Designing a minibinder for a bacterial HTH cro/C1-type domain-containing protein

The target is a bacterial HTH cro/C1-type domain-containing protein.

Target sequence: MKKVKQKMIPNSLRKCRRARGLTQKEVAHILGLNTTGLISRWENGVCFPNPLTIIKLAILYRTMADGLFIDLRRSLKDEIHKAEKKLLRKKANYQND

Starting binder: SNEEITALLRELTRLVRESGSKAVAQLAAWEAEGIQIKYGKKFDPEVDAAFDEVLNAVDKELQ

The two are predicted to dock like this:
């Protein structure tokens, strides 16, 4: 029985692939890969596909690229909104001076 | 050639193992991905084995 690592990259790649009724081998063929090893690792959250491949997968799975990584998007959203809020507060203080 | 591809893949494995860096491992996985997409139809068994070795090193570093 394999133990899942806590820090694996959250993703919906397997879910989206299975929703399209595609095997890993079929996706590998479409992407020009001759084995499924990379796809398996991406789905298990070991590593990211390169950015171009993420776009290709989104097209193939009939979704937007960040839909493939929806939980990751949620976790990064708070970080980015906090940084944006800090920037906007800084700009408002500058304008008052 | 397949010899050049094998050498490149083995160099990626060496860099991943020696670096101890998760960033290097991710970059190596992207390089290996690109190599297979561009040249994968030309892979012989030795290149396939070298490709698998890169991925095993990446697994070990990123786990």
């Amino acid at each position: 029985m394999k133990k899942v690592k806590q820090k694996m990259i959250p993703n919906s790649l397997r879910k989206c692939r299975r929703a399209r009724g595609l095997t890993q081998k079929e996706v590998a063929h479409i992407l020009g890969l001759n084995t499924t090893g990379l796809i398996s690792r991406w789905e298990n959250g070991v590593c990211f596909p390169n950015p171009l491949t993420i776009i290709k997968l989104a097209i193939l799975y009939r979704t937007m690229a960040d839909g493939l990584f929806i939980d990751l998007r949620r976790s990064l959203k708070d970080e980015i909104h906090k940084a944006e809020k800090k920037l906007l507060r800084k700009k408002a203080n500058y304008q008052n001076d | 050639s397949n010899e050049e591809i094998t050498a490149l893949l083995r160099e990626l494995t060496r860099l991943v193992r020696e670096s101890g860096s998760k960033a290097v491992a991710q970059l190596a996985a992207w390089e290996a991905e690109g190599i297979q997409i561009k040249y994968g139809k030309k892979f012989d068994p030795e290149v396939d084995a070298a490709f698998d070795e890169v991925l095993n090193a990446v697994d070990k570093e990123l786990q």

The structures here are modeled, so read every effect on binding as a prediction rather than a measurement.

What happens when the starting binder takes K41S+V47A? The pair is predicted to boost binding greatly, and this design becomes the current lead. In the binder's loop, Lys41 has no lasting target contact, and Ser41 only brushes target Asn34. Position 47 in helix 3 engages the target as neither valine nor alanine, so the contacts do not explain the gain.

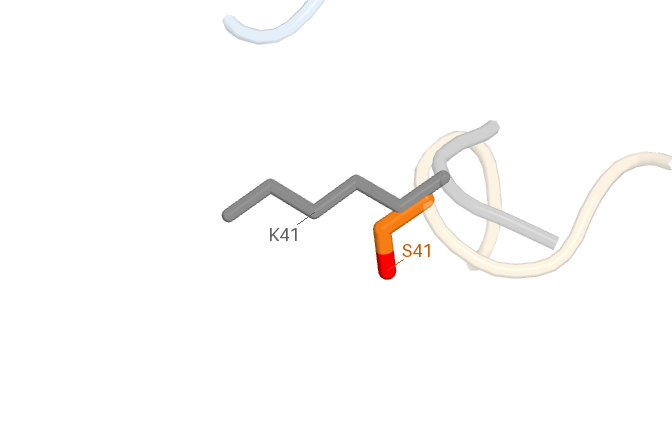
K41S, with the old side chain gray and the new one orange; target residues, blue in close-ups, are too distant to appear here. The close-ups each come from a single predicted structure, whose polar contacts are dashed; the text follows the consensus of the predictions, so the two can differ.

How does the current lead respond to A29D+I37Y+F43Y+L62I? This step is strongly disfavored by the calculation and is dropped. Beforehand, binder Ile37 in helix 2 rests against target Leu33, and binder Leu62 in helix 3 against target Val46 and Cys47, while the other two positions only graze the target. The variant has no reliable bound structure, leaving the responsible edit unknown.

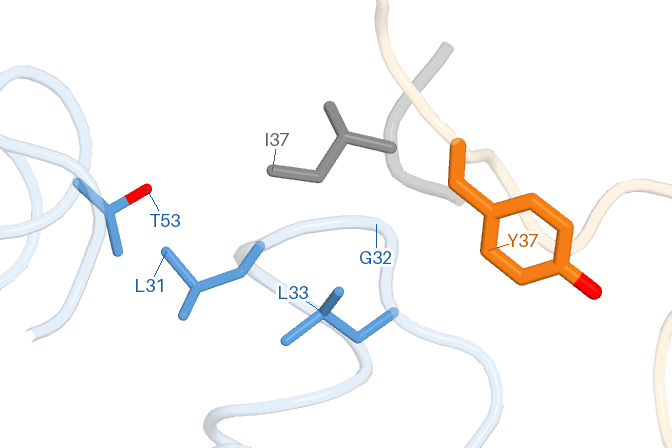
I37Y overlaid on the earlier pose, near target Leu31, Leu33 and Thr53.

What about N2Q+Q63I, at the binder's two ends? These edits are computed to be favorable, and both are carried forward. Position 2 has no steady target contact either way. At the tail, Gln63 only skims target Gln6, whereas Ile63 settles against target Val46. That hydrophobic contact is a plausible source of the gain, though it is not tested alone.

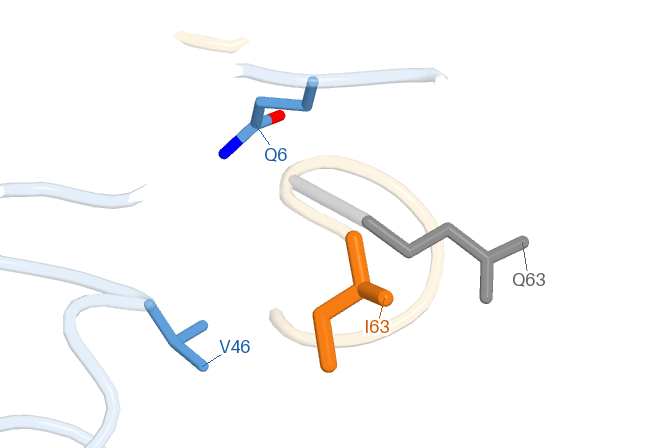
Q63I with target Gln6 and Val46.

Does Q26Y+A29L+Q36L+N56Y change the outlook? It is expected to hurt badly, so the current lead stands. In helix 2, binder Gln26 and Gln36 hydrogen-bond to the target backbone at Phe48 and Asn34, respectively, while binder Ala29 and Asn56 make only glancing contact. The variant cannot be placed with confidence. Leucine's side chain cannot hydrogen-bond and tyrosine has a very different shape from glutamine, so losing those bonds may contribute.

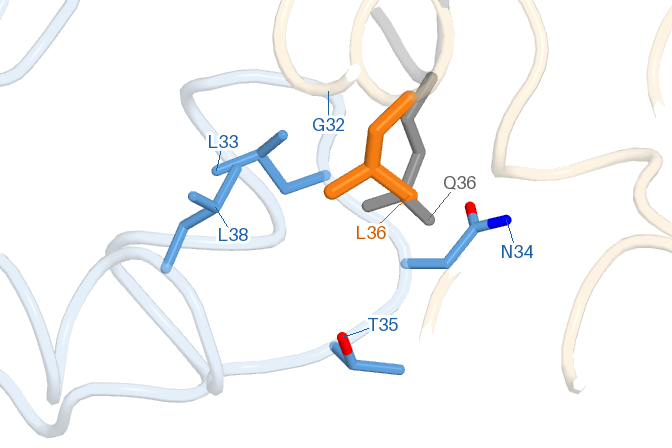
Q36L overlaid on the earlier pose, near target Leu33, Asn34 and Thr35.

Where does K22L+Q26N+A29R+L55I take the design? Predicted binding diminishes sharply, no dependable pose emerges, and the edits are discarded. Binder Asn26 may be too short to reach the backbone of target Phe48. Arginine adds bulk and charge where binder Ala29 grazes target Leu38 and Cys47, and isoleucine reshapes binder Leu55, which lies against target Gly37, Leu38 and Arg41. Any of these could matter.

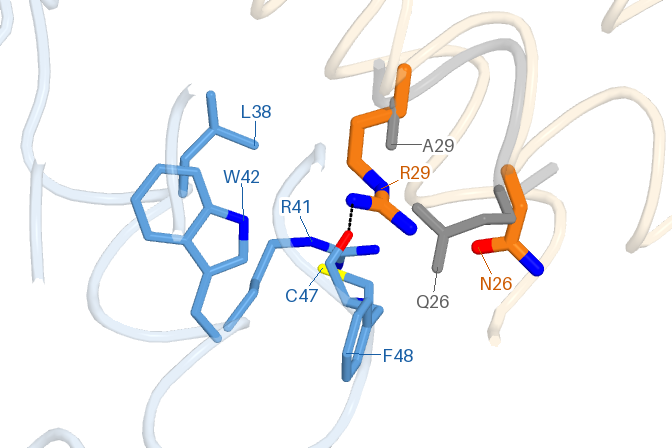
A29R and Q26N with target Leu38, Arg41, Trp42, Cys47 and Phe48.

How does E33H+F51L fare? The calculation strongly disfavors it, and it is set aside. In helix 2, binder Glu33 fits against target Leu38, Trp42 and Asn50, hydrogen-bonding to target Thr53 and the Asn50 backbone. Binder Phe51 meets the same Leu38 from helix 3. There is no trustworthy model of the new contacts, but histidine may miss those bonds, and leucine offers less surface than phenylalanine.

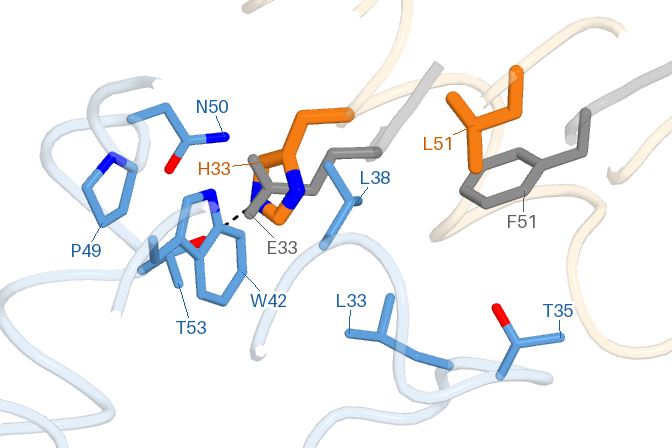
E33H and F51L with target Leu38, Trp42, Asn50 and Thr53.

What comes of E11R+Q36N+I37E+D48Q? This step is expected to help, and all four edits enter the current lead. Binder Asn36 keeps the contact with target Leu33 and the bond to the target Asn34 backbone, and also bonds to that residue's side chain. Binder Gln48 in helix 3 hydrogen-bonds to Asn34 too, which Asp48 hardly reached. Binder Glu37 trades packing against Leu33 for a salt bridge with target Lys56, while position 11 stays out of the interface. Better polar pairing probably helps, but no single edit can take the credit.

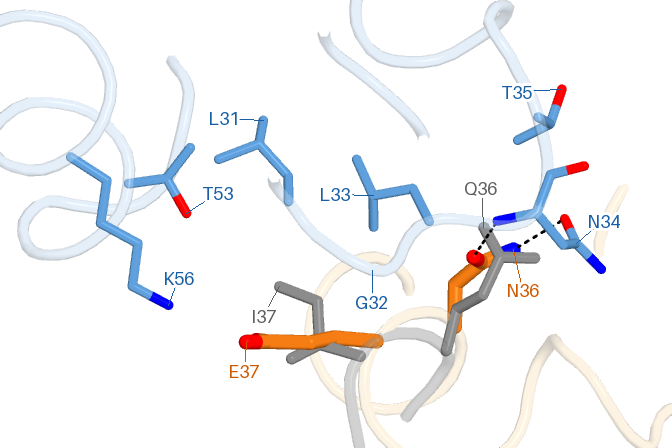
Q36N and I37E with target Leu33, Asn34 and Lys56.

What is the effect of Q48M+L62A, both in helix 3? It is computed to be highly unfavorable and is not kept. Binder Met48 lies against target Thr35 but gives up the hydrogen bond to target Asn34. Binder Ala62 loses leucine's contacts with target Val46 and Cys47, and neighboring Ile63 also leaves Val46. Two separate patches appear to weaken together.

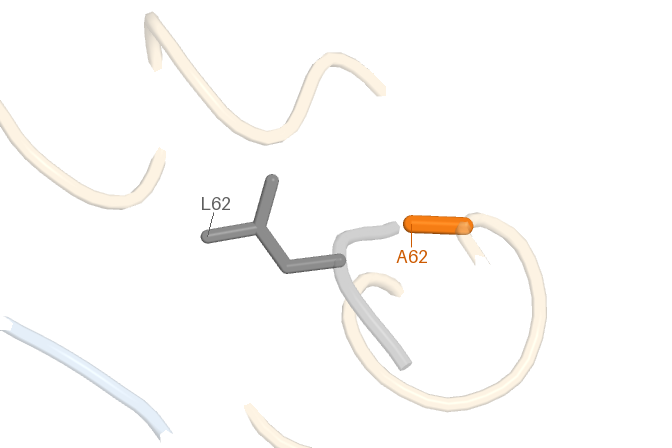
L62A, with the old binder overlaid on the new pose and no target residue near enough to draw.

How is W30N+L55Y received? It is predicted to diminish binding, and the current lead is retained. Binder Trp30 in helix 2 covers target Pro49, Asn50 and Pro51 and bonds to the target backbone at Phe48 and Pro49. Asn30 offers only a bond from its own backbone to Asn50. Since binder Tyr55 still meets target Leu38 and Arg41, the missing tryptophan ring is the likelier cause.

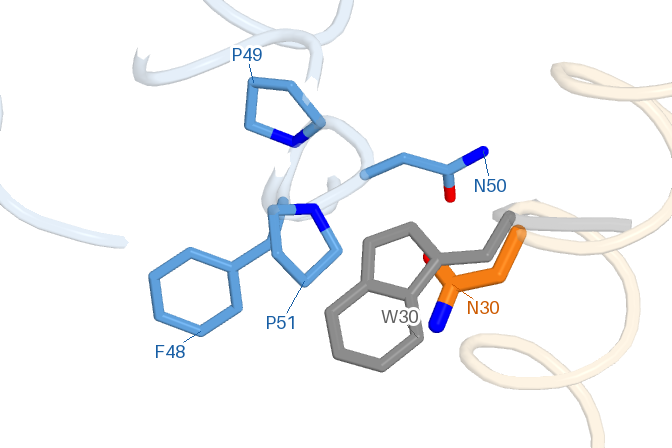
W30N with target Phe48, Pro49, Asn50 and Pro51.

And E37M+L55W? The pair is expected to hurt greatly and is rejected. Binder Met37 contacts target Leu33 and Thr53 but forfeits the salt bridge to target Lys56. Binder Trp55 adds target Cys47 to leucine's contacts, while binder Glu33 loses a hydrogen bond to target Asn50. The extra hydrophobic contact apparently fails to offset lost polar pairing or the strain of a larger ring.

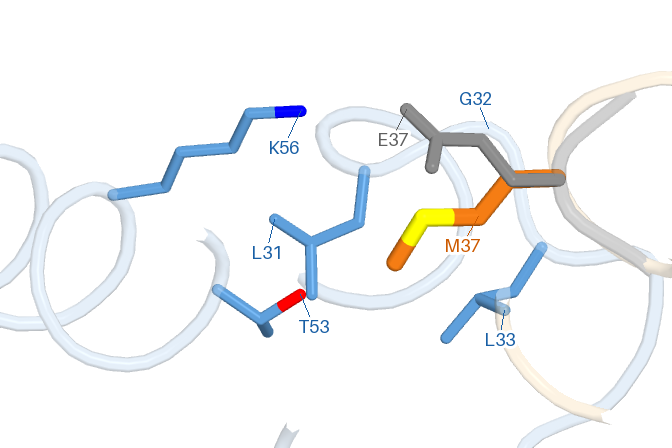
E37M with target Leu33, Thr53 and Lys56.

What follows from Q48T+N56Q? These helix 3 edits are computed to be unfavorable, and neither is adopted. Binder Thr48 loses the hydrogen bond to target Asn34, plausibly because it lacks glutamine's reach. Binder Gln56 gives up only a faint touch on target Arg41, which points to position 48 as the more likely cause.

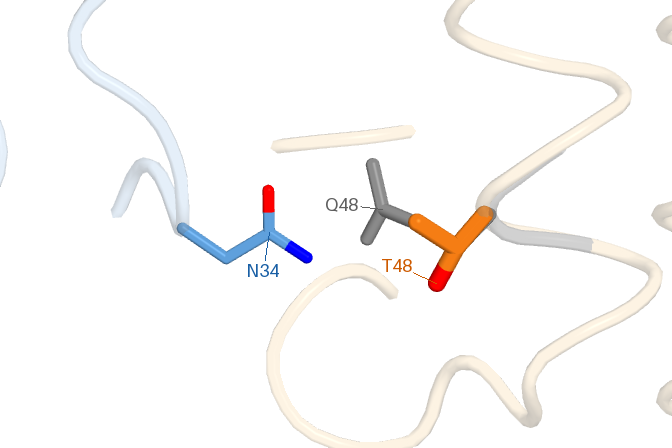
Q48T with target Asn34.

How does Q26F+W30N+E37V+I63S compare with the current lead? It is heavily disfavored by the calculation and goes no further. The replaced binder side chains serve several target sites: Gln26 and Trp30 line the stretch from Cys47 to Pro51, Glu37 pairs with Lys56, and Ile63 touches Val46. Changing them all may be why no convincing bound arrangement is found.

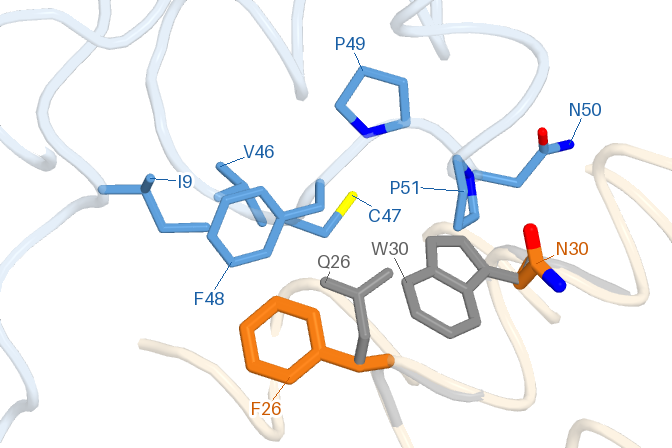
W30N and Q26F overlaid on the earlier pose, along target Val46 to Pro51.

What does N36M+I63L do? It is expected to hurt, so the current lead holds. Binder Met36 lies against target Leu33 and Asn34 but lacks asparagine's hydrogen bonds. At the tail, binder Leu63 keeps the contact with target Val46 and adds target Met8. The loss of the amide at position 36 is therefore the more plausible explanation.

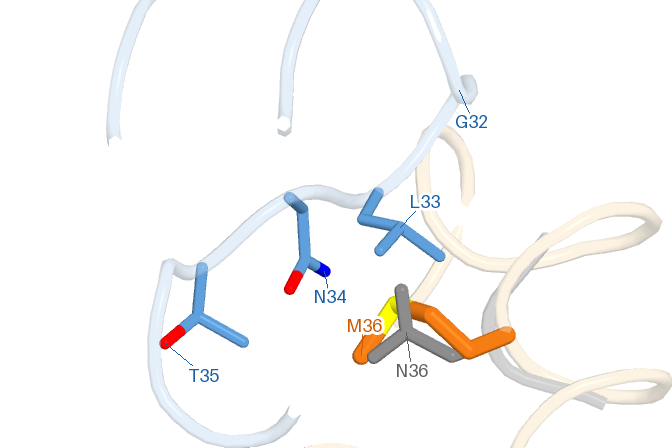
N36M with target Leu33, Asn34 and Thr35.

How does G40Q+Q48E turn out? The step is predicted to diminish binding greatly and is abandoned. In the binder's loop, Gly40 bonds through its backbone to target Asn34, whereas Gln40 merely rests against target Gly32 and Asn34. Binder Glu48, lacking glutamine's hydrogen-bond donor, scarcely reaches Asn34. Both edits remove bonds to one target residue, suggesting that it is an important anchor.

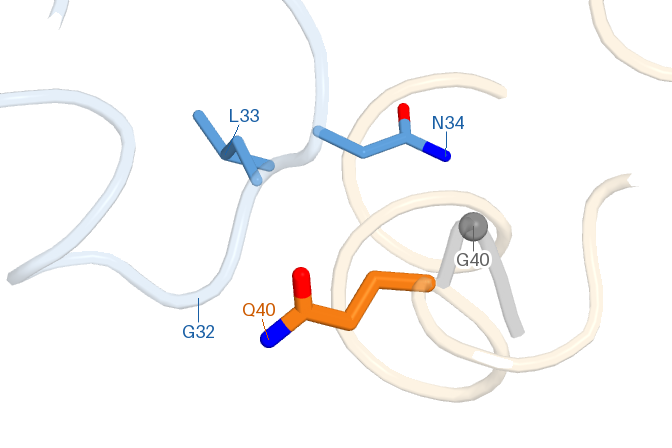
G40Q with target Gly32, Leu33 and Asn34.

What happens with Q26G+L62I? The result is computed to be very unfavorable, and the edits are dropped. Without a side chain, binder Gly26 loses the packing against target Cys47 and Phe48 and the bond to the Phe48 backbone; glycine may also destabilize helix 2. Binder Ile62 still meets target Val46 but no longer Cys47.

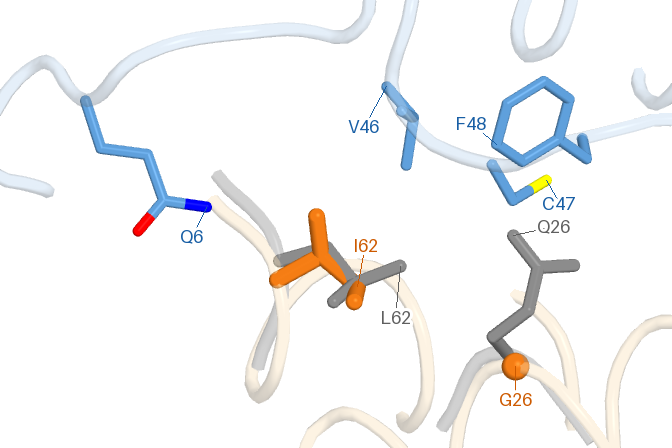
L62I and Q26G with target Val46, Cys47 and Phe48.

Where does E37N+L62V leave the design? Predicted binding is essentially unchanged, and the current lead stays. Binder Asn37 exchanges the salt bridge with target Lys56 for a hydrogen bond to the backbone of target Leu31. Binder Val62 keeps target Val46 and swaps Cys47 for Met8. Each position seems to find a substitute contact, although opposing effects could be canceling.

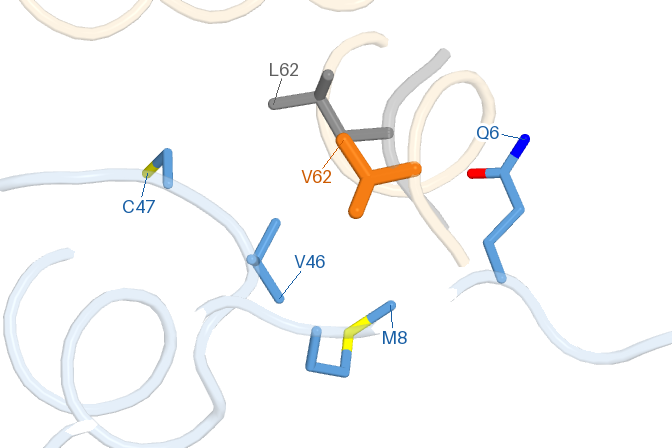
L62V with target Met8, Val46 and Cys47.

What does the calculation make of N36F+D59R? It strongly disfavors the pair, which yields no reliable pose and is left behind. Phenylalanine cannot reproduce the hydrogen bonds from binder Asn36 to target Asn34. In helix 3, binder Asp59 forms a salt bridge with target Arg41, so arginine there probably turns attraction into repulsion.

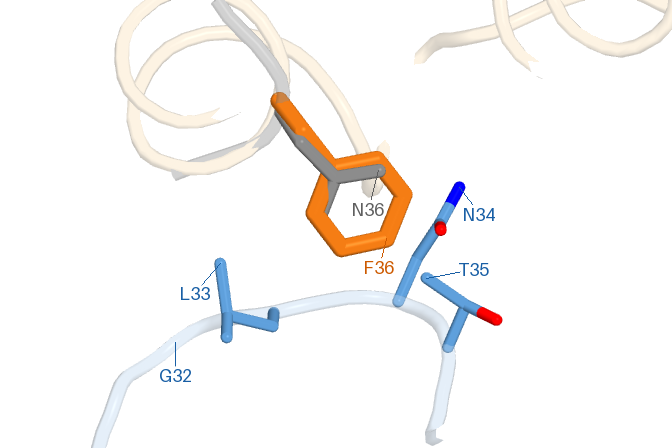
N36F overlaid on the earlier pose, near target Leu33, Asn34 and Thr35.

How about E33Q+N36R, both in helix 2? These edits are expected to hurt severely and are not retained. Glutamine removes the charge and replaces an acceptor oxygen where binder Glu33 bonds to target Asn50 and Thr53. Arginine may be too long for the place binder Asn36 occupies beside target Leu33 and Asn34. With no credible bound model, both explanations remain tentative.

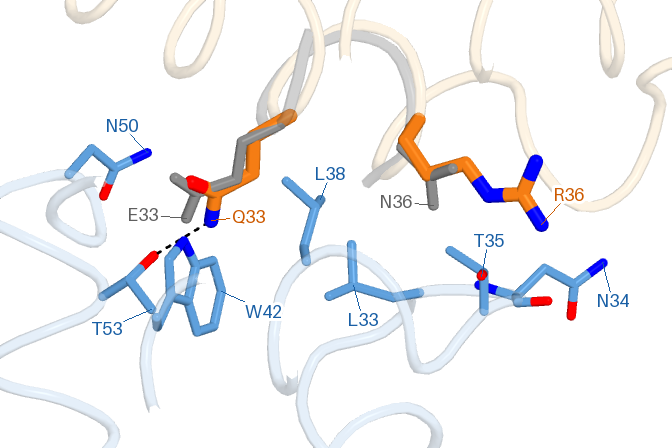
E33Q and N36R with target Leu33, Asn34, Asn50 and Thr53.

The best design overall carries N2Q+E11R+Q36N+I37E+K41S+V47A+D48Q+Q63I. It is predicted to bind far better than the starting binder, and its interface is modeled with confidence.

Final binder: SQEEITALLRRLTRLVRESGSKAVAQLAAWEAEGINEKYGSKFDPEAQAAFDEVLNAVDKELI

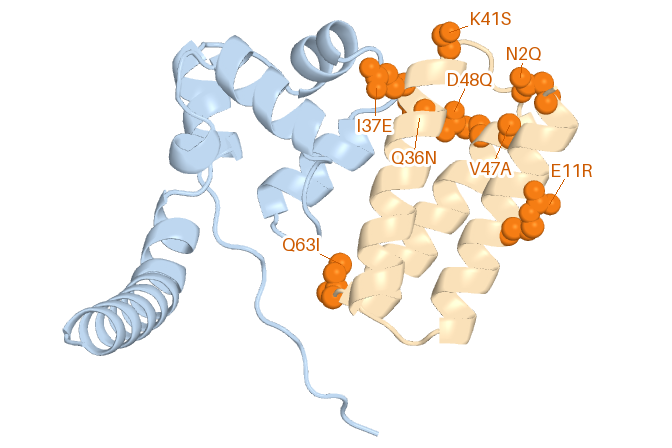
The final complex, with the target pale blue, the binder pale orange and side chains that differ from the start as orange spheres.

In binder helix 2, the predictions favor Gln26 and the broad ring of Trp30 along the target loop from Cys47 to Pro51, with Glu33 bonding to target Asn50 and Thr53. Around target Asn34 they favor hydrogen-bond partners: the amides of binder Asn36 and Gln48 and the backbone of Gly40. Binder position 37 suits a polar residue, either glutamate facing target Lys56 or perhaps asparagine.

In helix 3 and the tail, the favored pattern is hydrophobic Phe51 and Leu55 against target Leu38, acidic Asp59 opposite target Arg41, and aliphatic side chains at 62 and 63 against target Val46. Binder Ser41 and Ala47 are worth keeping together for their large, unexplained predicted gain. The calculations discourage replacing hydrogen-bonding side chains with hydrophobic ones, stripping down positions 26, 30 or 62, and reversing the charge at 59, though each of these lessons is inferred from edits made in combination.